# Fitting a nanobody to shikimate kinase

The target was shikimate kinase from Clostridia bacterium BRH_c25: MDNSSKNIVLIGMPGCGKTTIGRLLAEKLGRKFIDIDSLIEMKAGCTISELFRQGEEHFRNMETEAVFALEREAASVIAAGGGIVKRAANLESLKKNGIIVFIDRSVKDITGDIDASTRPLLVKGTDRLVQLYAERYDLYRKYSDFAIKNEGKIMEAVENISNILIQGQLGGDSN

The starting binder was a nanobody (VHH): DVQLQASGGGSVQAGGSLRLSCVASQNVSLSIAAGWYRQVPGSQRERVALIVPDYPLYAGSVEGRFTISRDNAKNSIYLQMNNLKPEDSAVYYCRAFGPGSYWGQGTQVTVSS

Predicted starting complex, target first:
């Protein structure tokens, strides 16, 4: 299998660093960067928040349509929204030509970015974040080919993903 | 039908220790995320400690005195409470996160000065 032609698809919790890590990884590898939520917004002409107010099912239909439109995409780094795993069809489509990487970032670190406080239990919305984590963690693990931790050192996460791709054998990349 | 069974509460003098236990039934998992909350009559439940796969999180008022732990083989979580203060008096509830939020029935902790 020629891994140099496959997409690298980043999944994980809201706030796990998918967009930042994805952009830097794409730059490092000389690949195109695609943000699925940005594609959805461009097609819809409005924000994700506005789409959710029209109903979650409507948003999920648009998300799935964007995923299917990416089936011809190759050799790109793709950042997927936190809820992409709620439909198995999304991941089945993304896996056809992609390597799925779960970016695992702790609740503590995510809540620290939302609030500069060092006390995550005081952050409004902590229960909701923990609930989403509990609902989705197994799905992120189930659908991913690899997992990496993001402990706040963004370039370490980028290097770890690069190294996994090299160890995953190597369709004639620069190593 | 009791899905979470909390125990270990009681009366203790200030400075003392207690250990709370919470056992989940086989259809409720504590392995991803779970926690302890407490409530004084007339107040909202407040978060005391949460445990996620890699580490615990604590409210500032209990950090350094309380320790949450988990035993996945026994489907249980614990709260070791040291150096107890009168303001720690409350009903303590355990919670399992996941599809449906499950709560224990609570266990009373009373700390006298």
């Amino acid at each position: 299998m020629d891994n140099s032609s496959k997409n690298i698809v980043l999944i994980g919790m809201p706030g796990c660093g998918k967009t930042t890590i994805g952009r830097l990884l794409a730059e490092k590898l000389g690949r195109k960067f695609i943000d699925i939520d940005s594609l959805i917004e461009m097609k819809a002409g409005c924000t994700i928040s506005e789409l959710f107010r029209q109903g979650e099912e409507h948003f999920r239909n648009m998300e799935t349509e964007a995923v299917f439109a990416l089936e011809r995409e190759a050799a790109s780094v793709i950042a997927a929204g936190g809820g992409i795993v709620k439909r198995a069809a999304n991941l089945e489509s993304l896996k056809k030509n992609g390597i799925i990487v779960f970016i695992d970032r702790s609740v503590k670190d995510i809540t620290g970015d939302i609030d500069a406080s060092t006390r995550p239990l005081l952050v409004k919305g902590t229960d909701r974040l923990v609930q989403l984590y509990a609902e989705r963690y197994d799905l992120y693990r189930k659908y991913s080919d690899f997992a990496i931790k993001n402990e706040g050192k963004i370039m370490e996460a980028v290097e770890n993903i690069s190294n996994i791709l090299i160890q995953g054998q190597l369709g004639g990349d620069s190593n | 039908d009791v899905q979470l069974q909390a125990s270990g509460g009681g009366s203790v003098q200030a400075g003392g220790s207690l250990r709370l236990s919470c056992v989940a039934s086989q259809n409720v998992s504590l392995s991803i995320a779970a926690g302890w909350y407490r409530q004084v009559p007339g107040s909202q439940r407040e978060r005391v400690a949460l445990i996620v796969p890699d580490y615990p999180l604590y409210a500032g008022s209990v950090e350094g005195r309380f320790t949450i732990s988990r035993d996945n083989a026994k489907n249980s979580i614990y709260l070791q409470m040291n150096n107890l203060k009168p303001e720690d008096s409350a009903v303590y509830y355990c919670r399992a996160f996941g599809p449906g939020s499950y709560w224990g029935q609570g266990t009373q902790v009373t700390v006298s000065s």

The site was a largely helical surface that included the target's Val107, Lys108 and the stretch from Thr126 to Asp138. Target Asp127 formed salt bridges with the binder's Arg47 (framework) and Arg95 (CDR3), plus a hydrogen bond with its framework Tyr37. Binder Ile32 (CDR1) rested against target Tyr133 and Ala134. Numbering is sequential along each chain and follows no antibody scheme.

All structures were modeled, and each verdict on binding is a prediction drawn from them, not a measurement.

1. What P53H and G100R produced was tighter predicted binding than the starting design's. In CDR2, Pro53 had leaned on target Tyr133. Histidine kept that contact, added a hydrogen bond to it and reached target Tyr137, while binder Val52 gained contact with target Val107 and Val130. In CDR3, Arg100 only grazed target Gln131, where glycine had lacked a steady partner. Histidine's polar ring seemed the likelier contributor, though neither substitution was tested alone. Both went forward in the current lead.

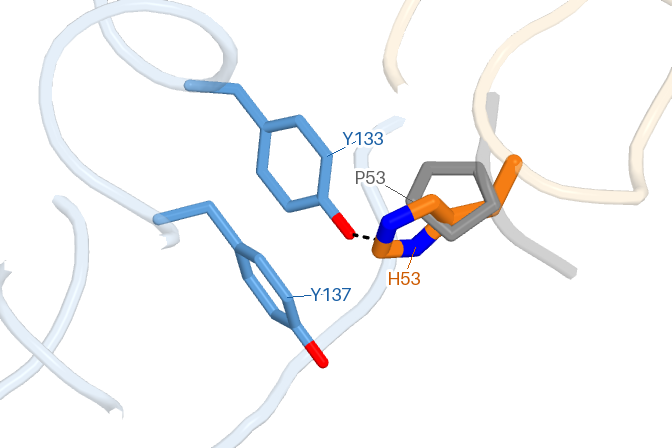
P53H beside target Tyr133 and Tyr137, with the old side chain gray, the new one orange and target residues blue. The close-ups each come from a single predicted structure, whose polar contacts are dashed; the description keeps to bonds found in a majority of the models.

2. H53P and P99S, applied to the current lead, yielded a far looser binder in the model. Restoring proline removed the hydrogen bond to target Tyr133 and the contact with Tyr137. In CDR3, Ser99 skimmed target Gln131 and Glu135 much as proline had, which suggested that losing His53 mattered more.

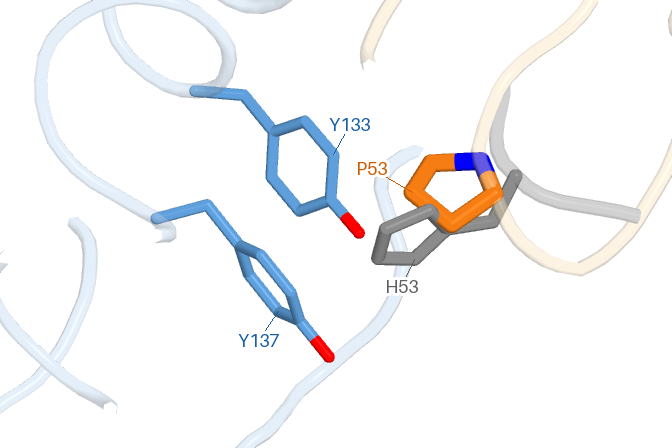
H53P beside target Tyr133 and Tyr137.

3. The variant with Y55K and R95F was predicted to bind far less strongly than the current lead. Binder Tyr55 (CDR2) had only brushed target Ser106, whereas Arg95 had paired with target Asp127. The variant could not be placed reliably, so its contacts were unknown, but phenylalanine cannot form a salt bridge, a plausible cost.

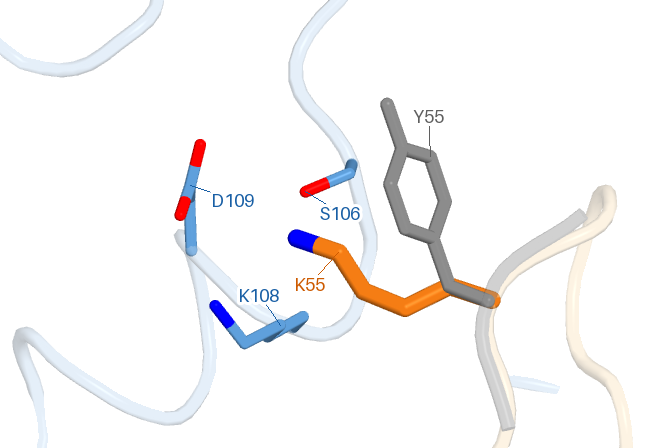
Y55K laid onto the earlier design's pose, near target Ser106, Lys108 and Asp109.

4. R95D with G98V produced much weaker predicted binding. In the current lead, Arg95 complemented target Asp127, and the backbone of Gly98 hydrogen-bonded to target Gln131. No dependable pose emerged for the variant. Aspartate may have been repelled by Asp127, and branched valine may have strained CDR3.

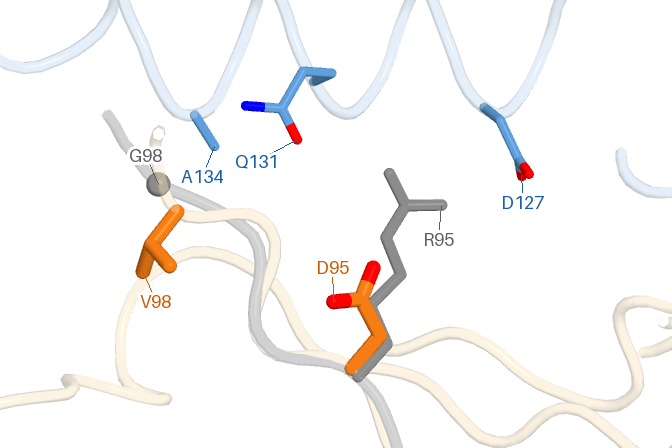
R95D and G98V laid onto the earlier design's pose, near target Asp127, Gln131 and Ala134.

5. Applying F97E and G98A yielded a binder expected to hold far more loosely. The binder's Phe97 had covered target Val130 and Gln131, next to the Gly98 hydrogen bond. The new arrangement was uncertain, but glutamate would probably be a poor match for a hydrophobic valine with an acidic residue nearby.

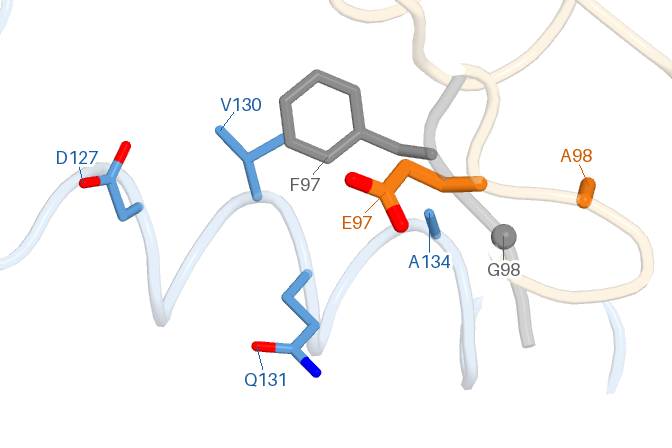
F97E and G98A with target Asp127, Val130, Gln131 and Ala134.

6. The variant carrying L57F and F97H bound far less strongly in the model. In CDR2, Phe57 kept leucine's contacts with target Lys108, Pro120 and Leu121 and added Val107. His97 stayed against target Val130 and made a hydrogen bond to Gln131. These contacts did not explain the drop, although a more polar ring may have suited Val130 less well.

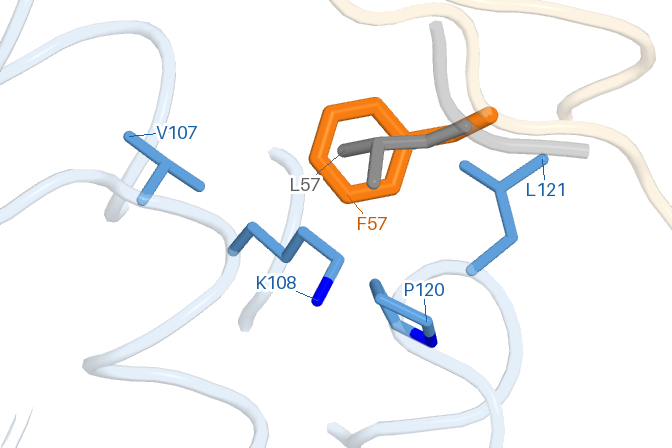
L57F among target Val107, Lys108, Pro120 and Leu121.

7. What A33P and L57I produced was much weaker computed binding. In CDR1, Ala33 had scarcely reached target Val130, while proline met Val130, Tyr133 and Ala134. Of leucine's target partners, Ile57 retained only Lys108. The nanobody shifted, its Ile32 left target Tyr133 and Ala134, and its Arg47 lost a hydrogen bond to the target's Leu121 backbone. The new contacts apparently failed to make up for the old.

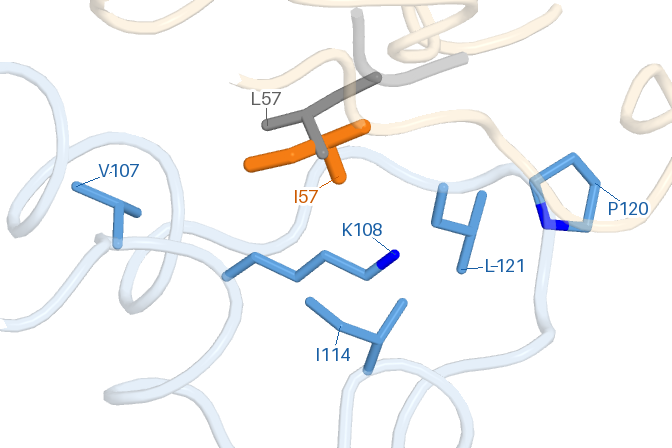
L57I near target Val107, Lys108, Ile114, Pro120 and Leu121.

8. L30M and Y55W yielded a binder predicted to hold more tightly. Where Tyr55 had brushed target Ser106, tryptophan lay against Val107 and Lys108, its broad ring plausibly suiting the valine and the lysine's hydrocarbon stem. Binder position 30 (CDR1) had no steady contact before or after, though an indirect effect remained possible. Binder Arg47 gained target Thr126, while binder Leu50 lost target Leu121 and binder Leu57 lost target Lys108 and Pro120. Both substitutions joined the current lead.

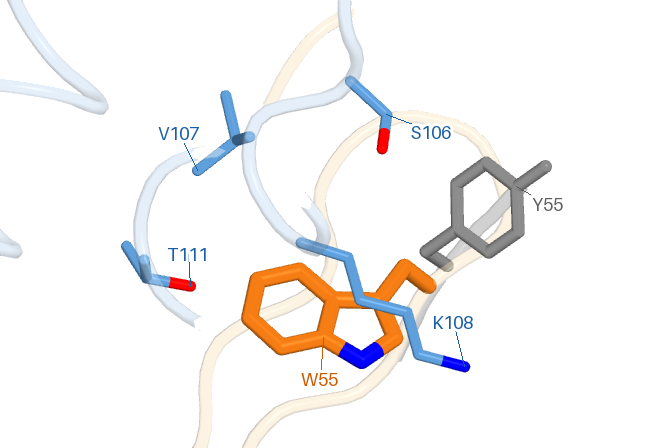
Y55W with target Ser106, Val107, Lys108 and Thr111.

9. With L50Y and G98T, the variant was expected to bind far less strongly than the current lead. Leu50 (CDR2) had hardly met target Asp127 and Val130. Tyrosine pressed against both and Thr126, and hydrogen-bonded to Asp127, while binder Arg47 lost its Thr126 contact. Thr98 preserved the backbone bond to target Gln131. The contacts offered no clear cause, leaving crowding or the loss of glycine's flexibility as possibilities.

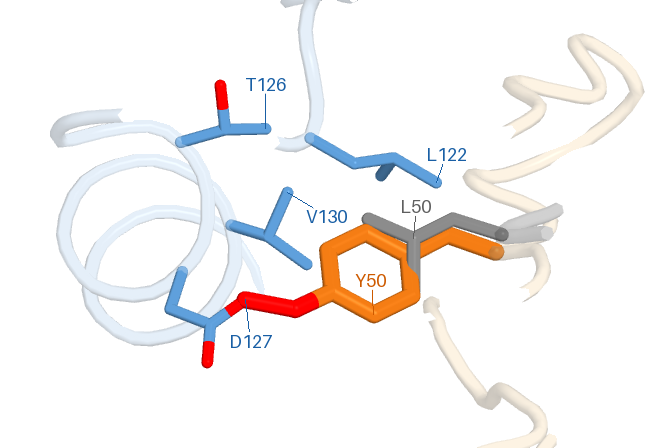
L50Y beside target Leu122, Thr126, Asp127 and Val130.

10. G98Y and S101R produced far weaker modeled binding. Tyr98 reached target Ala134 and Glu135 but gave up glycine's backbone bond to Gln131. Binder Ser101 had also hydrogen-bonded to that glutamine, which arginine merely skimmed. A new backbone bond from binder Phe97 to the same residue seemingly did not compensate.

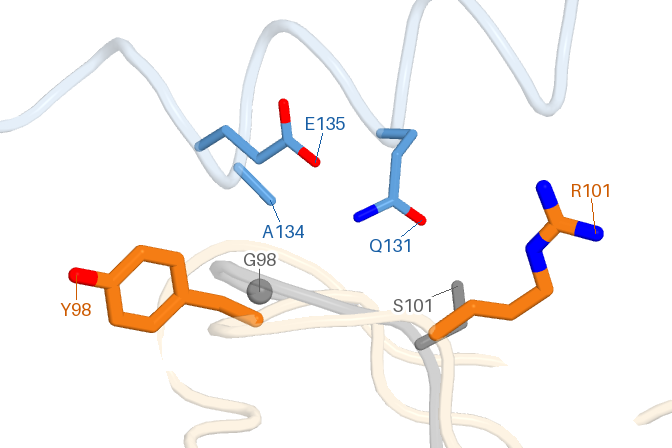
G98Y and S101R near target Gln131, Ala134 and Glu135.

11. F97L and G98N, applied together, yielded a much looser predicted binder. Both altered the part of CDR3 that had gripped target Val130 and Gln131. Without a trustworthy pose, the contacts could not say whether the missing ring or the missing glycine mattered more.

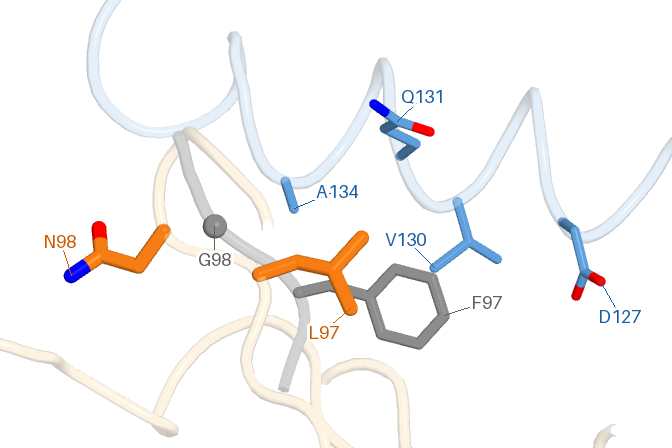
F97L and G98N with target Asp127, Val130, Gln131 and Ala134.

12. The variant with W55F and S101Y was computed to bind far less strongly. Phe55 touched target Ser106 instead of Val107 and Lys108, although binder Leu57 regained Lys108. Tyr101 leaned on target Gln131 without serine's hydrogen bond. Either the smaller ring at 55 or the lost bond could have been responsible.

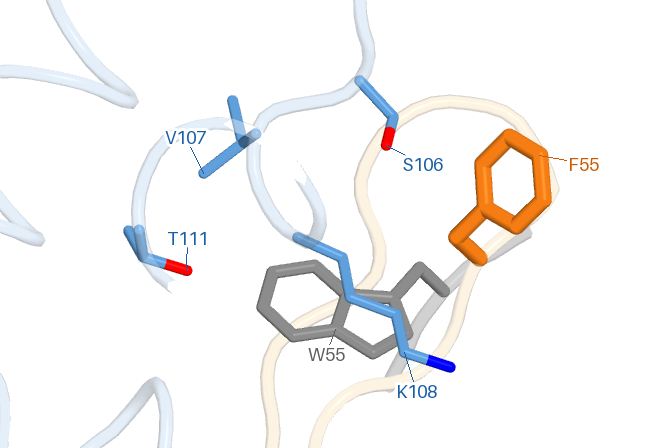
W55F with target Ser106, Val107, Lys108 and Thr111.

13. What F97L and G98R produced was weaker predicted binding. Leu97 kept target Val130 and Gln131 and added Ala134. Arg98 traded the bond to target Gln131 for one to the Ala134 backbone and a salt bridge with Asp138, while binder Tyr37 lost its hold on target Asp127. The decline was milder than with F97L and G98N, perhaps because arginine's new interactions repaid part of the cost.

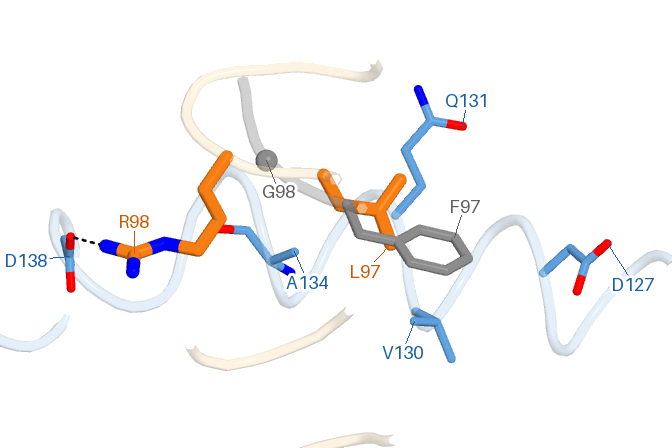
F97L and G98R near target Val130, Gln131, Ala134 and Asp138.

14. H53L and S101A yielded a far looser binder in the model. Leu53 still touched target Tyr133 and Tyr137 but lacked histidine's hydrogen bond to Tyr133. Ala101 likewise lacked serine's bond to target Gln131. This suggested that nonpolar contact was not enough at one or both positions.

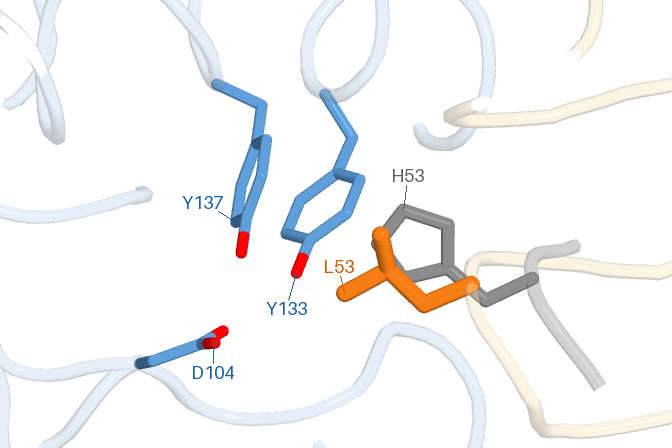
H53L beside target Asp104, Tyr133 and Tyr137.

15. The variant carrying P56K and P99K was predicted to bind more strongly than the current lead. Binder position 56 (CDR2) had no steady partner as either residue, and Lys99, like proline, only grazed target Gln131 and Glu135. Direct contacts therefore did not explain the gain, which may have come from freer loops or longer-range attraction to acidic target residues. Both substitutions were kept.

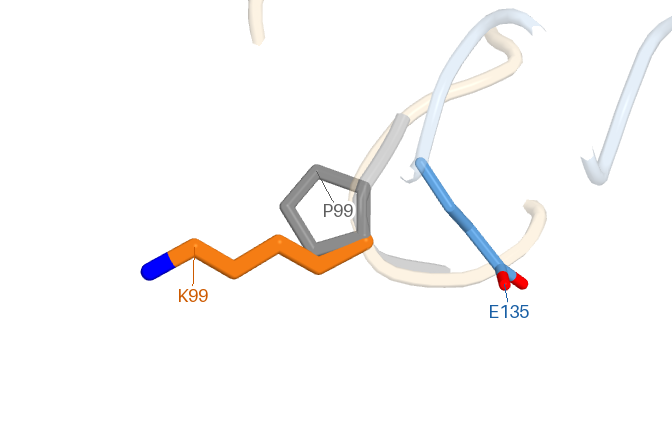
P99K near target Glu135.

The best design overall combined L30M, P53H, Y55W, P56K, P99K and G100R. Its interface was modeled with confidence, and it was predicted to bind far more tightly than the starting nanobody.

Its sequence was: DVQLQASGGGSVQAGGSLRLSCVASQNVSMSIAAGWYRQVPGSQRERVALIVHDWKLYAGSVEGRFTISRDNAKNSIYLQMNNLKPEDSAVYYCRAFGKRSYWGQGTQVTVSS

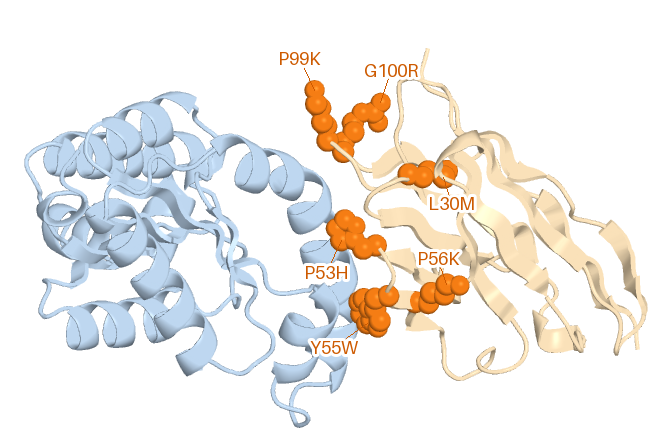
The whole final complex, with the target pale blue, the binder pale orange and the side chains that differ from the start as orange spheres.

For this target, the predictions favored positive and polar partners around its Asp127, supplied by binder Arg47, Arg95 and Tyr37. They favored an aromatic Phe97 over target Val130, with Gly98 and a small, polar Ser101 hydrogen-bonding to target Gln131. Target Tyr133 and Tyr137 were best served by the binder's hydrophobic Ile32 and hydrogen-bonding His53. Binder Val52 added nonpolar contact, and the large ring of Trp55 covered target Val107 and Lys108.

Because substitutions came in pairs, these preferences remain inferences. The predictions argued against removing the charge at binder position 95, replacing Phe97 or Gly98, shrinking Trp55, or giving up the hydrogen bonds at 53 and 101. Extra contacts alone were no guarantee of tighter predicted binding, especially when they displaced existing ones.